The target was ClpS from Saccharomonospora, an adaptor protein of the ATP-dependent Clp protease. Its binding site spanned two helical stretches, a short strand and the adjoining loops, mixing hydrophobic and charged side chains.

Target sequence: MTERTARGRWHVDLHHDDVNRYPGMAFVLRHVCGLDKETGVALADEAQRHGTARVLSCDTRDDAERIVAEIQLLGVRATVSVASEDAG

Starting nanobody: QVQLVESGGGSVQAGGSLRLSCAASGRTSSDFNMAWFRQAPGKERENVAVIASKEDETYYAESVKGRFTISRDNAKNTVYLQMNSLKPEDTAVYYCAAFNIRFVSGSRGKFERYWGQGTQVTVSS

Here is the predicted structure of the unmutated complex.
């Protein structure tokens, strides 16, 4: 049904913040997002260079918001964004 | 289900040390990232230290780095927070937390978080 075509529309973005580091970007990328060390380093570098890095896509807004809440509890600024409407 | 029970809190003079314990039951603590949080009166709860389930990697808030050490004893299913060189600003209720938050694209992910009841630490000058 249409649920499978809606998957990946809700994005989680992490934001670089020189002040708020603990447990920090490294922990979140490696242990919450499940990324290997090399991929986590690449995304942390992207966040440092551009201010933000997109790390996850979720099927529902609730999942994305839950993940963001957990990430922010761990001291990393994160937000939810949605893809532009592209289904018709 | 996971139950977490903190102990070891109390009153100490500045410069002193305390060791907090967090005993887990119901499931093994090594399945979780384990953390200590603290909440001082009138402030938001803040993360102090994390010991990750993967490779027991440790992470600390800048305000406690070098003074506090988190560790895990799997045989006792217990996590510790060794607090040295305590300062009055360390005064707070300390909470143990167990969490397993993992997302795999295309699935709902895993969202587990459990809290202990808290233990008071008071550091007097």
């Amino acid at each position: 049904m249409t649920e499978r075509t809606a998957r990946g529309r809700w994005h989680v973005d992490l934001h670089h913040d020189d002040v708020n580091r603990y447990p920090g970007m490294a922990f979140v990328l490696r242990h919450v997002c499940g990324l290997d060390k090399e991929t986590g380093v690449a995304l942390a570098d992207e966040a440092q260079r551009h201010g933000t890095a997109r790390v996850l896509s979720c099927d529902t807004r609730d999942d994305a918001e839950r993940i963001v809440a957990e990430i922010q509890l761990l001291g990393v600024r994160a937000t939810v964004s949605v893809a532009s409407e592209d289904a018709g | 289900q996971v139950q977490l029970v903190e102990s070891g809190g109390g009153s100490v003079q500045a410069g002193g040390s305390l060791r907090l314990s967090c005993a887990a039951s119901g499931r093994t603590s090594s399945d979780f990232n384990m953390a200590w949080f603290r909440q001082a009166p009138g402030k938001e709860r803040e993360n102090v230290a994390v010991i990750a389930s993967k490779e027991d990697e440790t992470y600390y808030a800048e305000s406690v780095k070098g003074r506090f050490t988190i560790s895990r004893d799997n045989a006792k299913n217990t996590v510790y927070l060794q607090m040295n060189s305590l300062k009055p600003e360390d005064t707070a209720v300390y909470y143990c937390a167990a969490f397993n938050i993992r997302f795999v694209s295309g699935s709902r992910g895993k969202f587990e978080r459990y809290w202990g009841q808290g233990t008071q630490v008071t550091v007097s000058s």

Every structure and every verdict on binding here came from computation, with nothing measured at the bench. Numbering is sequential along each chain rather than by an antibody scheme. Each variant was built on, and compared with, the best design so far, called the template.

## Variant 1: F111L and R113Y

In the binder's CDR3, Phe111 rested on target Arg66 and Ile67, while Arg113 formed a salt bridge with target Glu70 and touched Leu73. Changing them to leucine and tyrosine ranked worse. No reliable pose emerged, but tyrosine cannot form that salt bridge, which may have contributed.

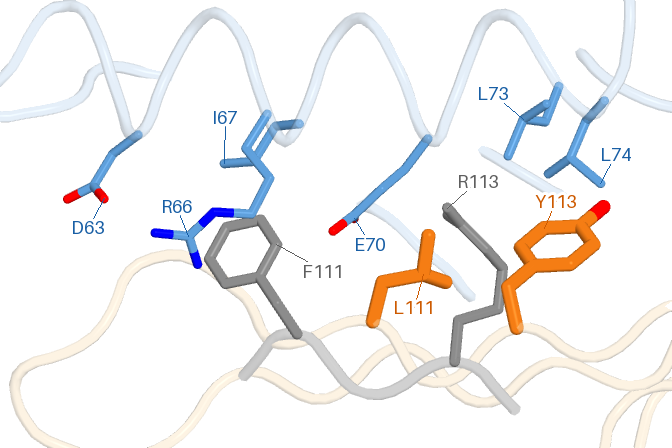
F111L and R113Y near target Arg66, Ile67, Glu70 and Leu73, with old side chains gray, new ones orange and target residues blue. These views use one predicted model apiece and draw its polar contacts as dashes; a bond that most other predictions lack is treated as absent in the text.

## Variant 2: Y59H and F103V

Tyr59 in CDR2 touched target Pro23, Phe27 and His31, hydrogen bonding to the last, and Phe103 in CDR3 met target Leu56, Cys58 and Ile67. The ranking held about level. His59 kept only the Phe27 contact and Val103 lost Cys58, suggesting that neither original ring was essential.

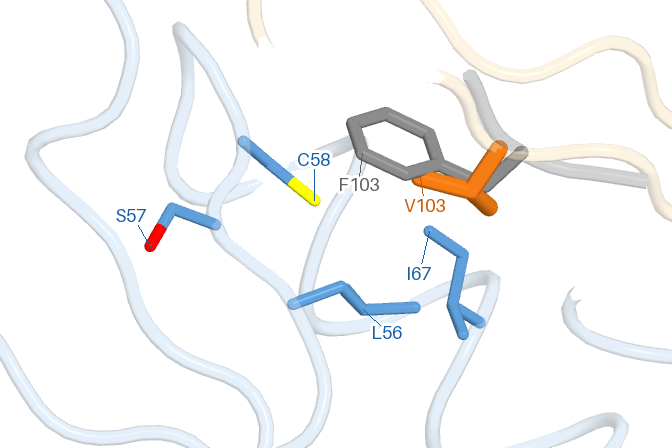
F103V beside target Leu56, Cys58 and Ile67.

## Variant 3: A52L and F111E

Ala52 in CDR2 sat against target His31, and Phe111 against target Arg66 and Ile67. With leucine and glutamate in their places, the design ranked far worse. Its pose was uncertain, so crowding at His31 and a charge beside hydrophobic Ile67 are only possible explanations.

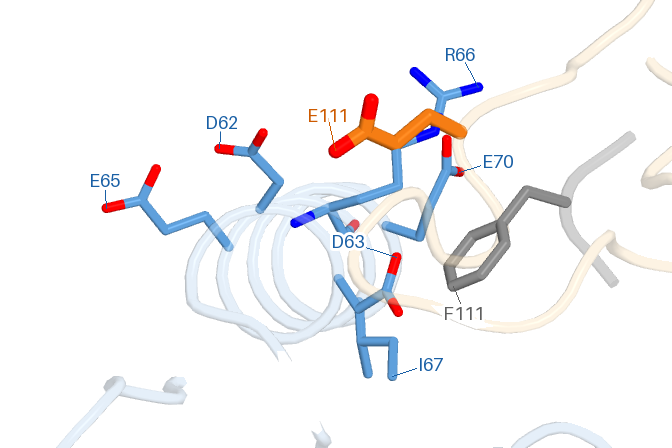
F111E, laid onto the template's pose, near target Asp63, Arg66, Ile67 and Glu70.

## Variant 4: K54T and E55D

In CDR2, Lys54 touched target His31 and lay near the like charge of target Arg30, which formed a salt bridge with binder Glu55. This variant ranked about the same. Asp55 kept the bridge, Thr54 only grazed His31, and binder Glu57 lost its hydrogen bond to that histidine, perhaps offsetting any relief from repulsion.

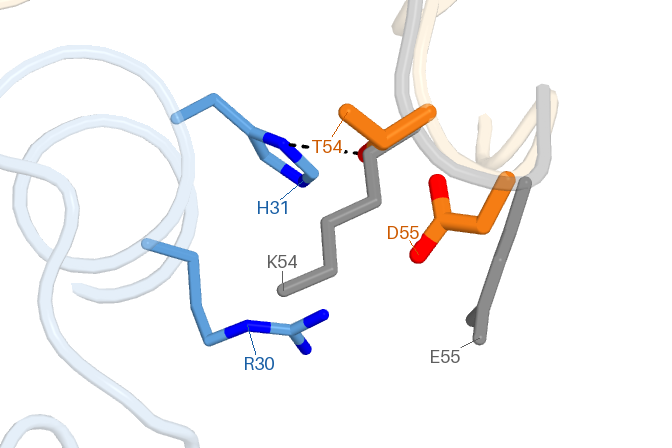
K54T and E55D beside target Arg30 and His31.

## Variant 5: R102N and S107E

Both CDR3 residues were peripheral: Arg102 brushed target Val32 and Gly34, and Ser107 brushed target Asp59. Replacing them left the ranking essentially unchanged. Neither Asn102 nor Glu107 held a steady contact, and there had probably been little to lose.

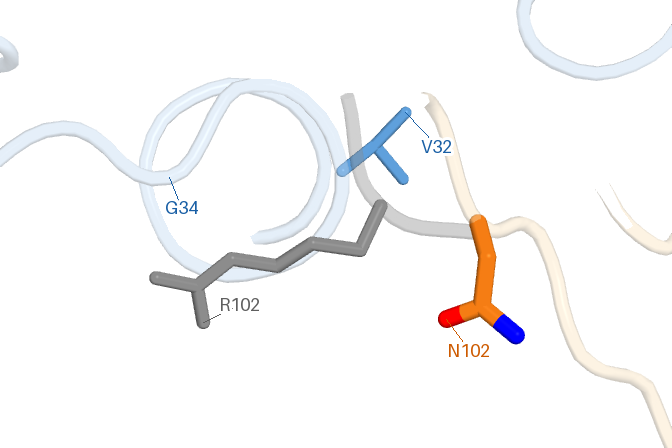
R102N near target Val32 and Gly34.

## Variant 6: V50I and F111Y

Val50 in CDR2 leaned on target Phe27, and Phe111 on target Arg66 and Ile67. The result was roughly a tie, so the starting design remained the template. Ile50 also reached target Pro23, while Tyr111 traded Ile67 for Glu70. These conservative changes apparently offered equivalent packing.

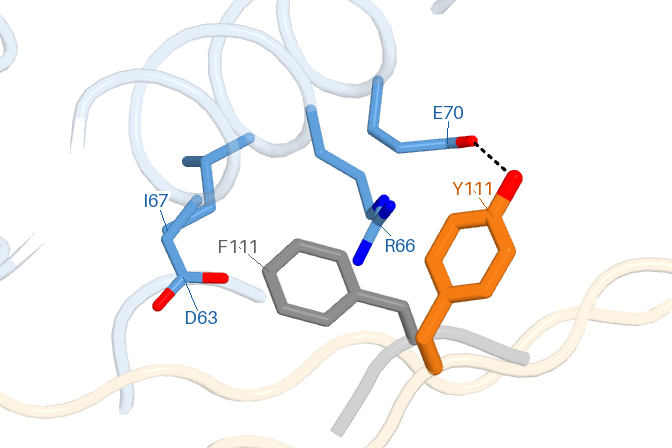
F111Y near target Arg66, Ile67 and Glu70.

## Variant 7: Y59L

Leucine replaced binder Tyr59, which lay against target Pro23 and Phe27 and hydrogen bonded to His31. The variant ranked better and became the template.

The pose shifted, placing Leu59 on target Pro23, Gly24 and Phe27. Binder Glu57 gained packing against target Phe27 and His31, while binder Lys54 eased away from His31. A smaller hydrophobic side chain may have let CDR2 settle more comfortably around Phe27, outweighing the lost hydrogen bond.

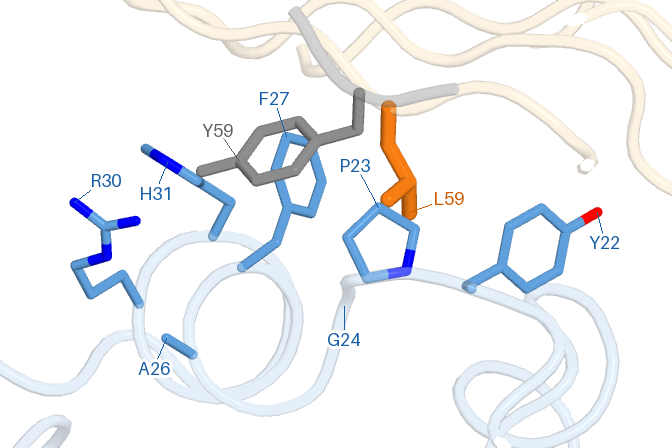
Y59L among target Pro23, Gly24, Phe27 and His31.

## Variant 8: F99Y

Phe99 in CDR3 contacted target Leu74. Adding a hydroxyl to its ring made the design rank worse. Tyr99 only skimmed target Glu70 and Leu74, which suggests that the polar tip fitted poorly into this hydrophobic contact.

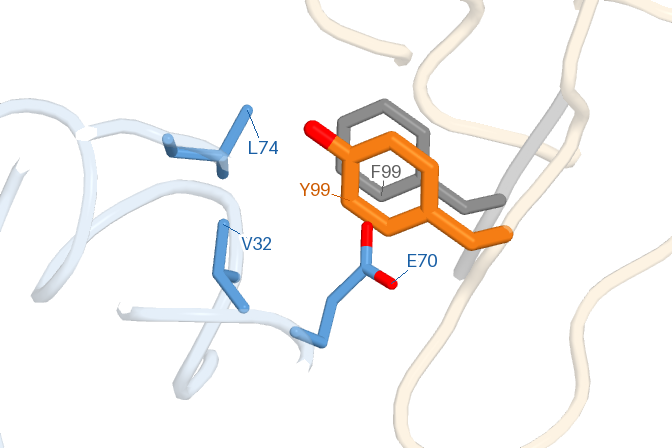
F99Y near target Val32, Glu70 and Leu74.

## Variant 9: G109F and F111L

In CDR3, Gly109 scarcely reached target Asp63, while Phe111 now lay on target Arg66 and Glu70. Together the changes ranked far better, and both were carried forward.

Phe109 packed against target Asp63 and Ile67, Leu111 kept its predecessor's partners, and binder Phe103 gained target Cys33. The new ring plausibly filled space that glycine had left empty, although neither change was tested alone.

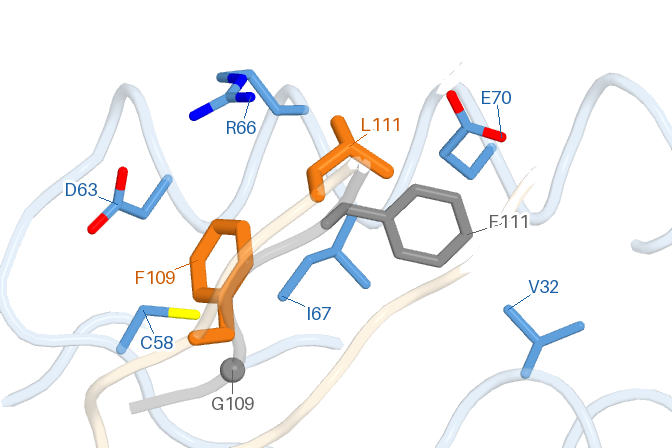
G109F and F111L near target Asp63, Arg66, Ile67 and Glu70.

## Variant 10: A52L and R108E

Binder Ala52 nestled against target Phe27 and His31, and Arg108 in CDR3 lightly touched target Asp59. This pair ranked far worse. The binder adopted a different pose, with Leu52 on target Arg30 and His31 and Glu108 hydrogen bonded to target His11. Leucine's bulk, repulsion between glutamate and Asp59, or both may have displaced it.

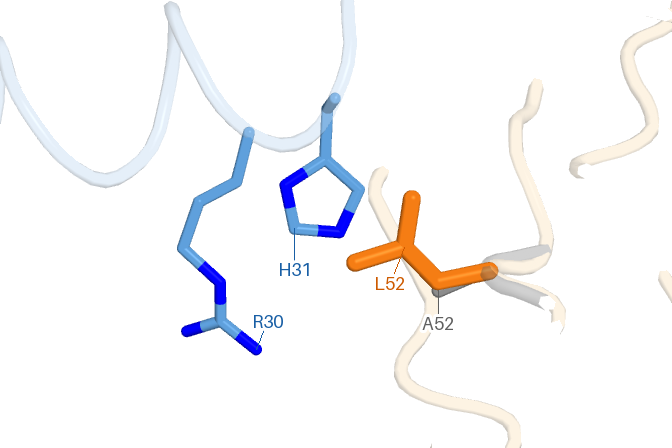
A52L near target Arg30 and His31, with the old binder laid onto the new pose.

## Variant 11: A52I and F109K

Isoleucine replaced Ala52 beside target Phe27 and His31, and lysine replaced Phe109 beside target Asp63 and Ile67. A far worse ranking followed, with no dependable pose to inspect. Branching may have crowded CDR2, and lysine was probably a poor substitute for a ring against Ile67.

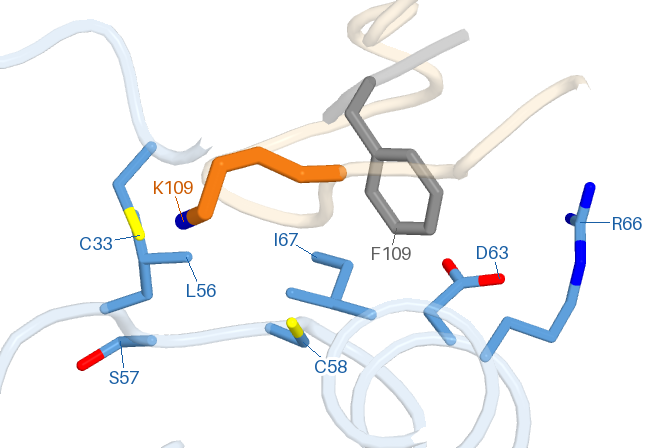
F109K, laid onto the template's pose, near target Cys58, Asp63 and Ile67.

## Variant 12: V50A and A52Q

Binder Val50 and Ala52 both touched target Phe27, with Ala52 also meeting His31. Shrinking the first and enlarging the second ranked far worse. The binder could not be placed with confidence, though either change could have spoiled the close fit around Phe27.

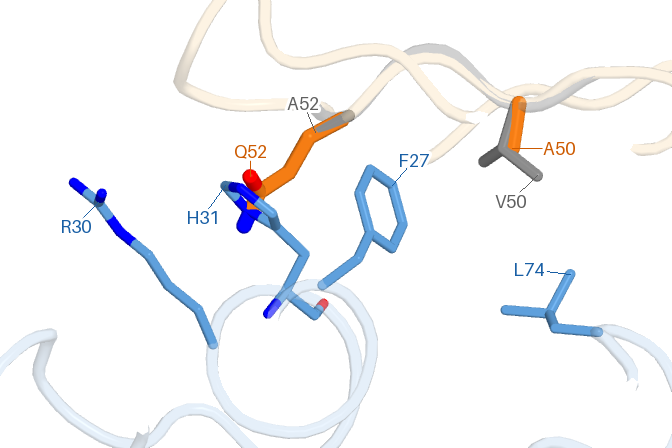
V50A and A52Q, laid onto the template's pose, near target Phe27, Arg30 and His31.

## Variant 13: A52G and R113N

These changes removed Ala52's methyl group from beside target Phe27 and His31, and replaced Arg113, which touched target Leu73 and paired with Glu70. The design ranked far worse. Gly52 hardly met either target ring, and Asn113 offered Glu70 only a hydrogen bond. Lost packing and the lost salt bridge could each have mattered.

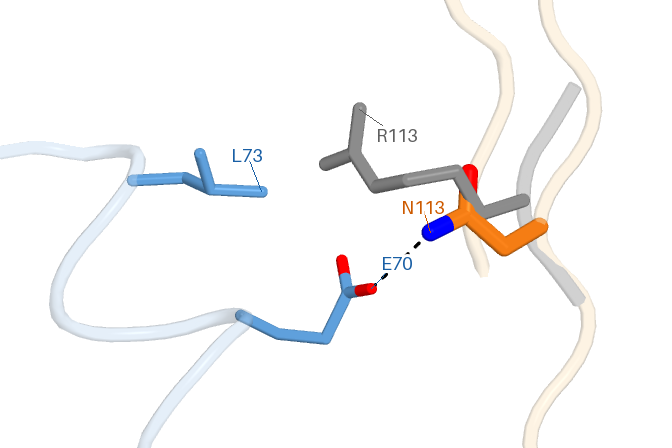
R113N beside target Glu70 and Leu73.

## Variant 14: K54R and F103L

Binder Lys54 grazed target His31, while Phe103 rested on target Cys33 and Leu56. The variant ranked level with the template and was not kept. Arg54 stayed marginal and Leu103 had no steady contact. Elsewhere, binder Phe109 moved from target Asp63 to Leu56 and Cys58, and binder Ser107 made a backbone hydrogen bond with target Asp59, possibly compensating.

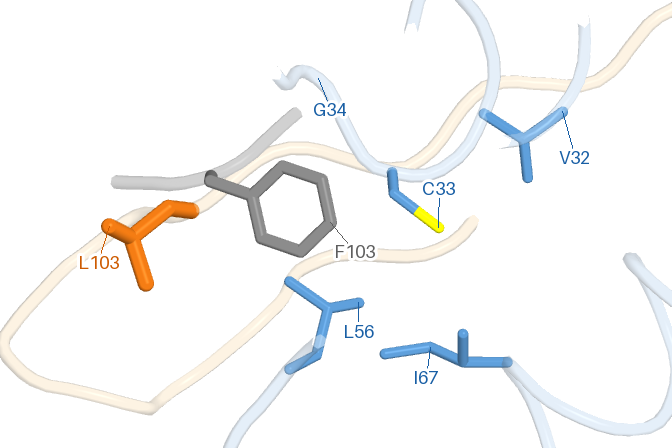
F103L near target Cys33, Gly34 and Leu56.

## Variant 15: E55D and G106R

Binder Glu55 formed a salt bridge with target Arg30, and Gly106 in CDR3 just reached target Ser57. This combination ranked better, giving a new template.

Asp55 preserved the bridge, and Arg106 only brushed target Leu56 and Ser57. The gains appeared nearby, where target Asp59 formed a backbone hydrogen bond with binder Ser107 and a salt bridge with binder Arg108. Meanwhile, binder Asn33 lost its hydrogen bond to the backbone of target His31. Replacing a flexible glycine may have steadied CDR3, but the two changes were not separated.

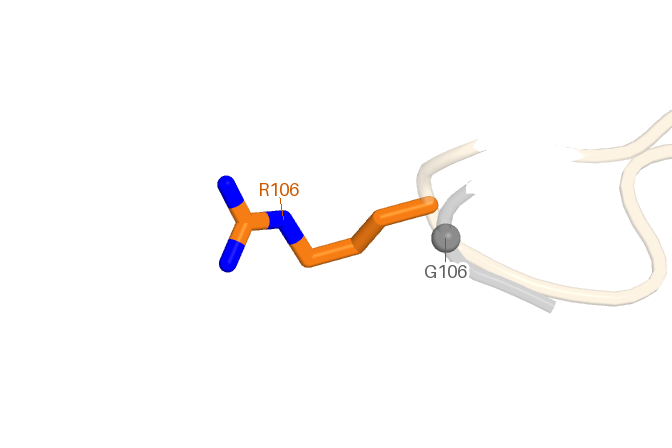
G106R, with no target residue close enough to be drawn.

## Variant 16: L111I

Binder Leu111 lay against target Arg66 and Glu70, its backbone hydrogen bonding to Arg66. Isoleucine made no real difference to the ranking, so leucine stayed. Ile111 added target Ile67 but lacked the hydrogen bond, and binder Phe109 gained target Cys58, apparently an even trade.

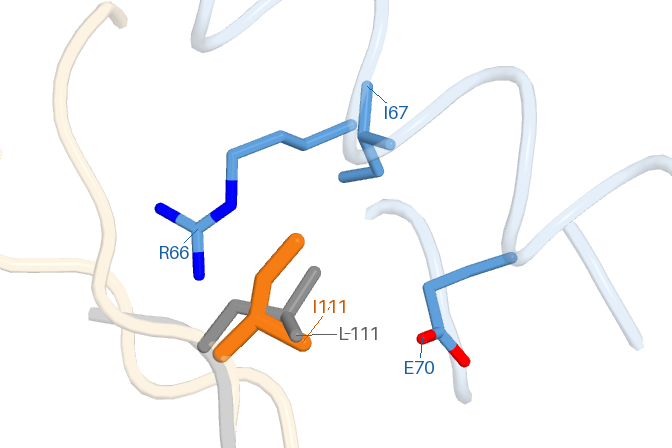
L111I beside target Arg66, Ile67 and Glu70.

## Variant 17: F103R and R113K

Binder Phe103 covered target Cys33, Gly34 and Leu56, while Arg113 engaged target Glu70 and Leu73. With arginine and lysine there, the design ranked far worse. Arg103 found no steady partner, and Lys113 kept the salt bridge but lost Leu73. Since leucine at 103 had lost its contacts without an overall penalty, the likelier causes were the new charge there or reduced packing at 113.

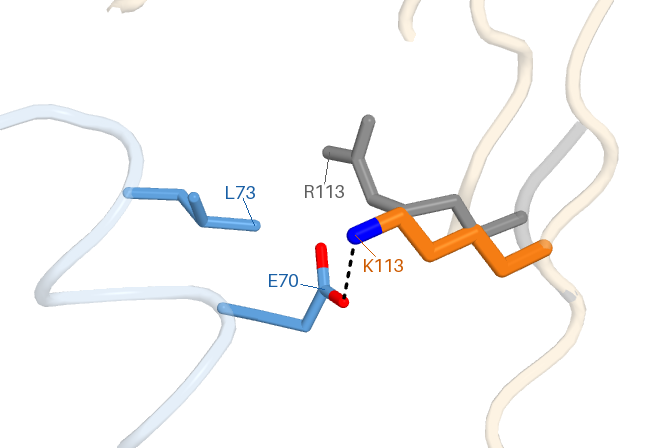
R113K beside target Glu70 and Leu73.

## Variant 18: E57D and L111P

Glu57 in CDR2 touched target Phe27, formed a salt bridge with Arg30 and hydrogen bonded to His31. Binder Leu111 contacted target Arg66 and Glu70. The pair of changes ranked far worse.

The shorter Asp57 lost the bridge to Arg30. Pro111, which has no backbone NH and restricts loop shape, lost the backbone hydrogen bond to Arg66 and the Glu70 contact. Binder Arg108 also lost its bridge to target Asp59, so the damage may have involved both loops.

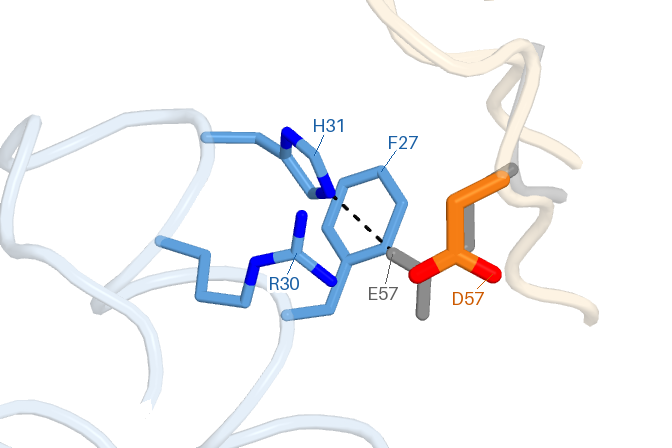
E57D near target Phe27, Arg30 and His31.

## Variant 19: F109Y and L111Y

Tyrosines replaced Phe109, which lay on target Asp63 and Ile67, and Leu111, which lay on target Arg66 and Glu70. The variant ranked worse. Tyr109 traded Asp63 for target Leu56 and Cys58, while Tyr111 hydrogen bonded to Arg66 but left Glu70. Binder Phe103 lost target Cys33 and Gly34, and binder Ser107 lost a hydrogen bond to target Asp59, suggesting that the larger side chains rearranged CDR3.

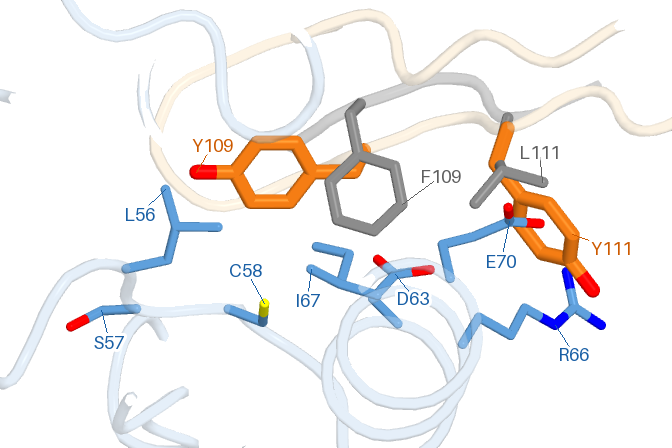
F109Y and L111Y near target Leu56, Cys58, Asp63, Arg66 and Ile67.

## The final design

Variant 15 was the best overall, carrying E55D, Y59L, G106R, G109F and F111L. It ranked far better than the start, and its interface was confidently predicted.

Final sequence: QVQLVESGGGSVQAGGSLRLSCAASGRTSSDFNMAWFRQAPGKERENVAVIASKDDETLYAESVKGRFTISRDNAKNTVYLQMNSLKPEDTAVYYCAAFNIRFVSRSRFKLERYWGQGTQVTVSS

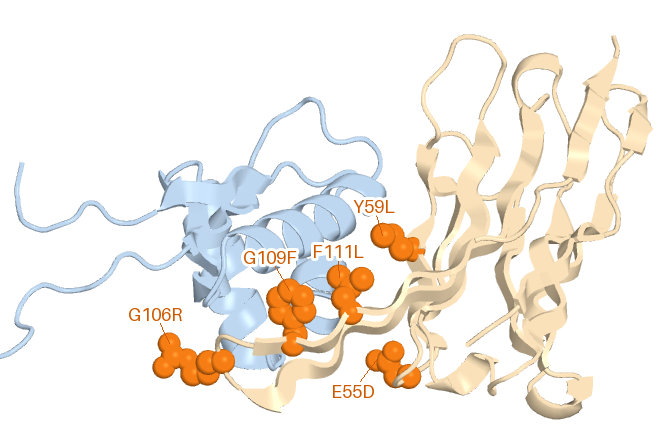
The whole final complex, with the target pale blue, the binder pale orange and side chains that differ from the start as orange spheres.

## What this target wants

Around target Phe27 and His31, the predictions favored compact hydrophobic residues in CDR2: valine or isoleucine at 50, alanine at 52 and leucine at 59. Every variant that replaced Ala52 ranked far worse, though each carried another change too. Target Arg30 paired with binder acids, either aspartate or glutamate at 55 but only the longer glutamate at 57.

In CDR3, they favored Phe99 against target Leu74, Phe109 against target Ile67, and leucine or isoleucine at 111 alongside target Arg66. Binder Arg113 supplied both a charge for target Glu70 and packing for Leu73, while binder Ser107 and Arg108 held target Asp59. Binder position 103 accepted several hydrophobic residues, and 54 and 102 appeared permissive.

The clearest thing to avoid was tyrosine at binder position 99. On the weaker evidence of paired changes, the predictions also disfavored resizing Ala52, replacing Arg113, putting proline at 111, or introducing charge at 103, 109 or 111.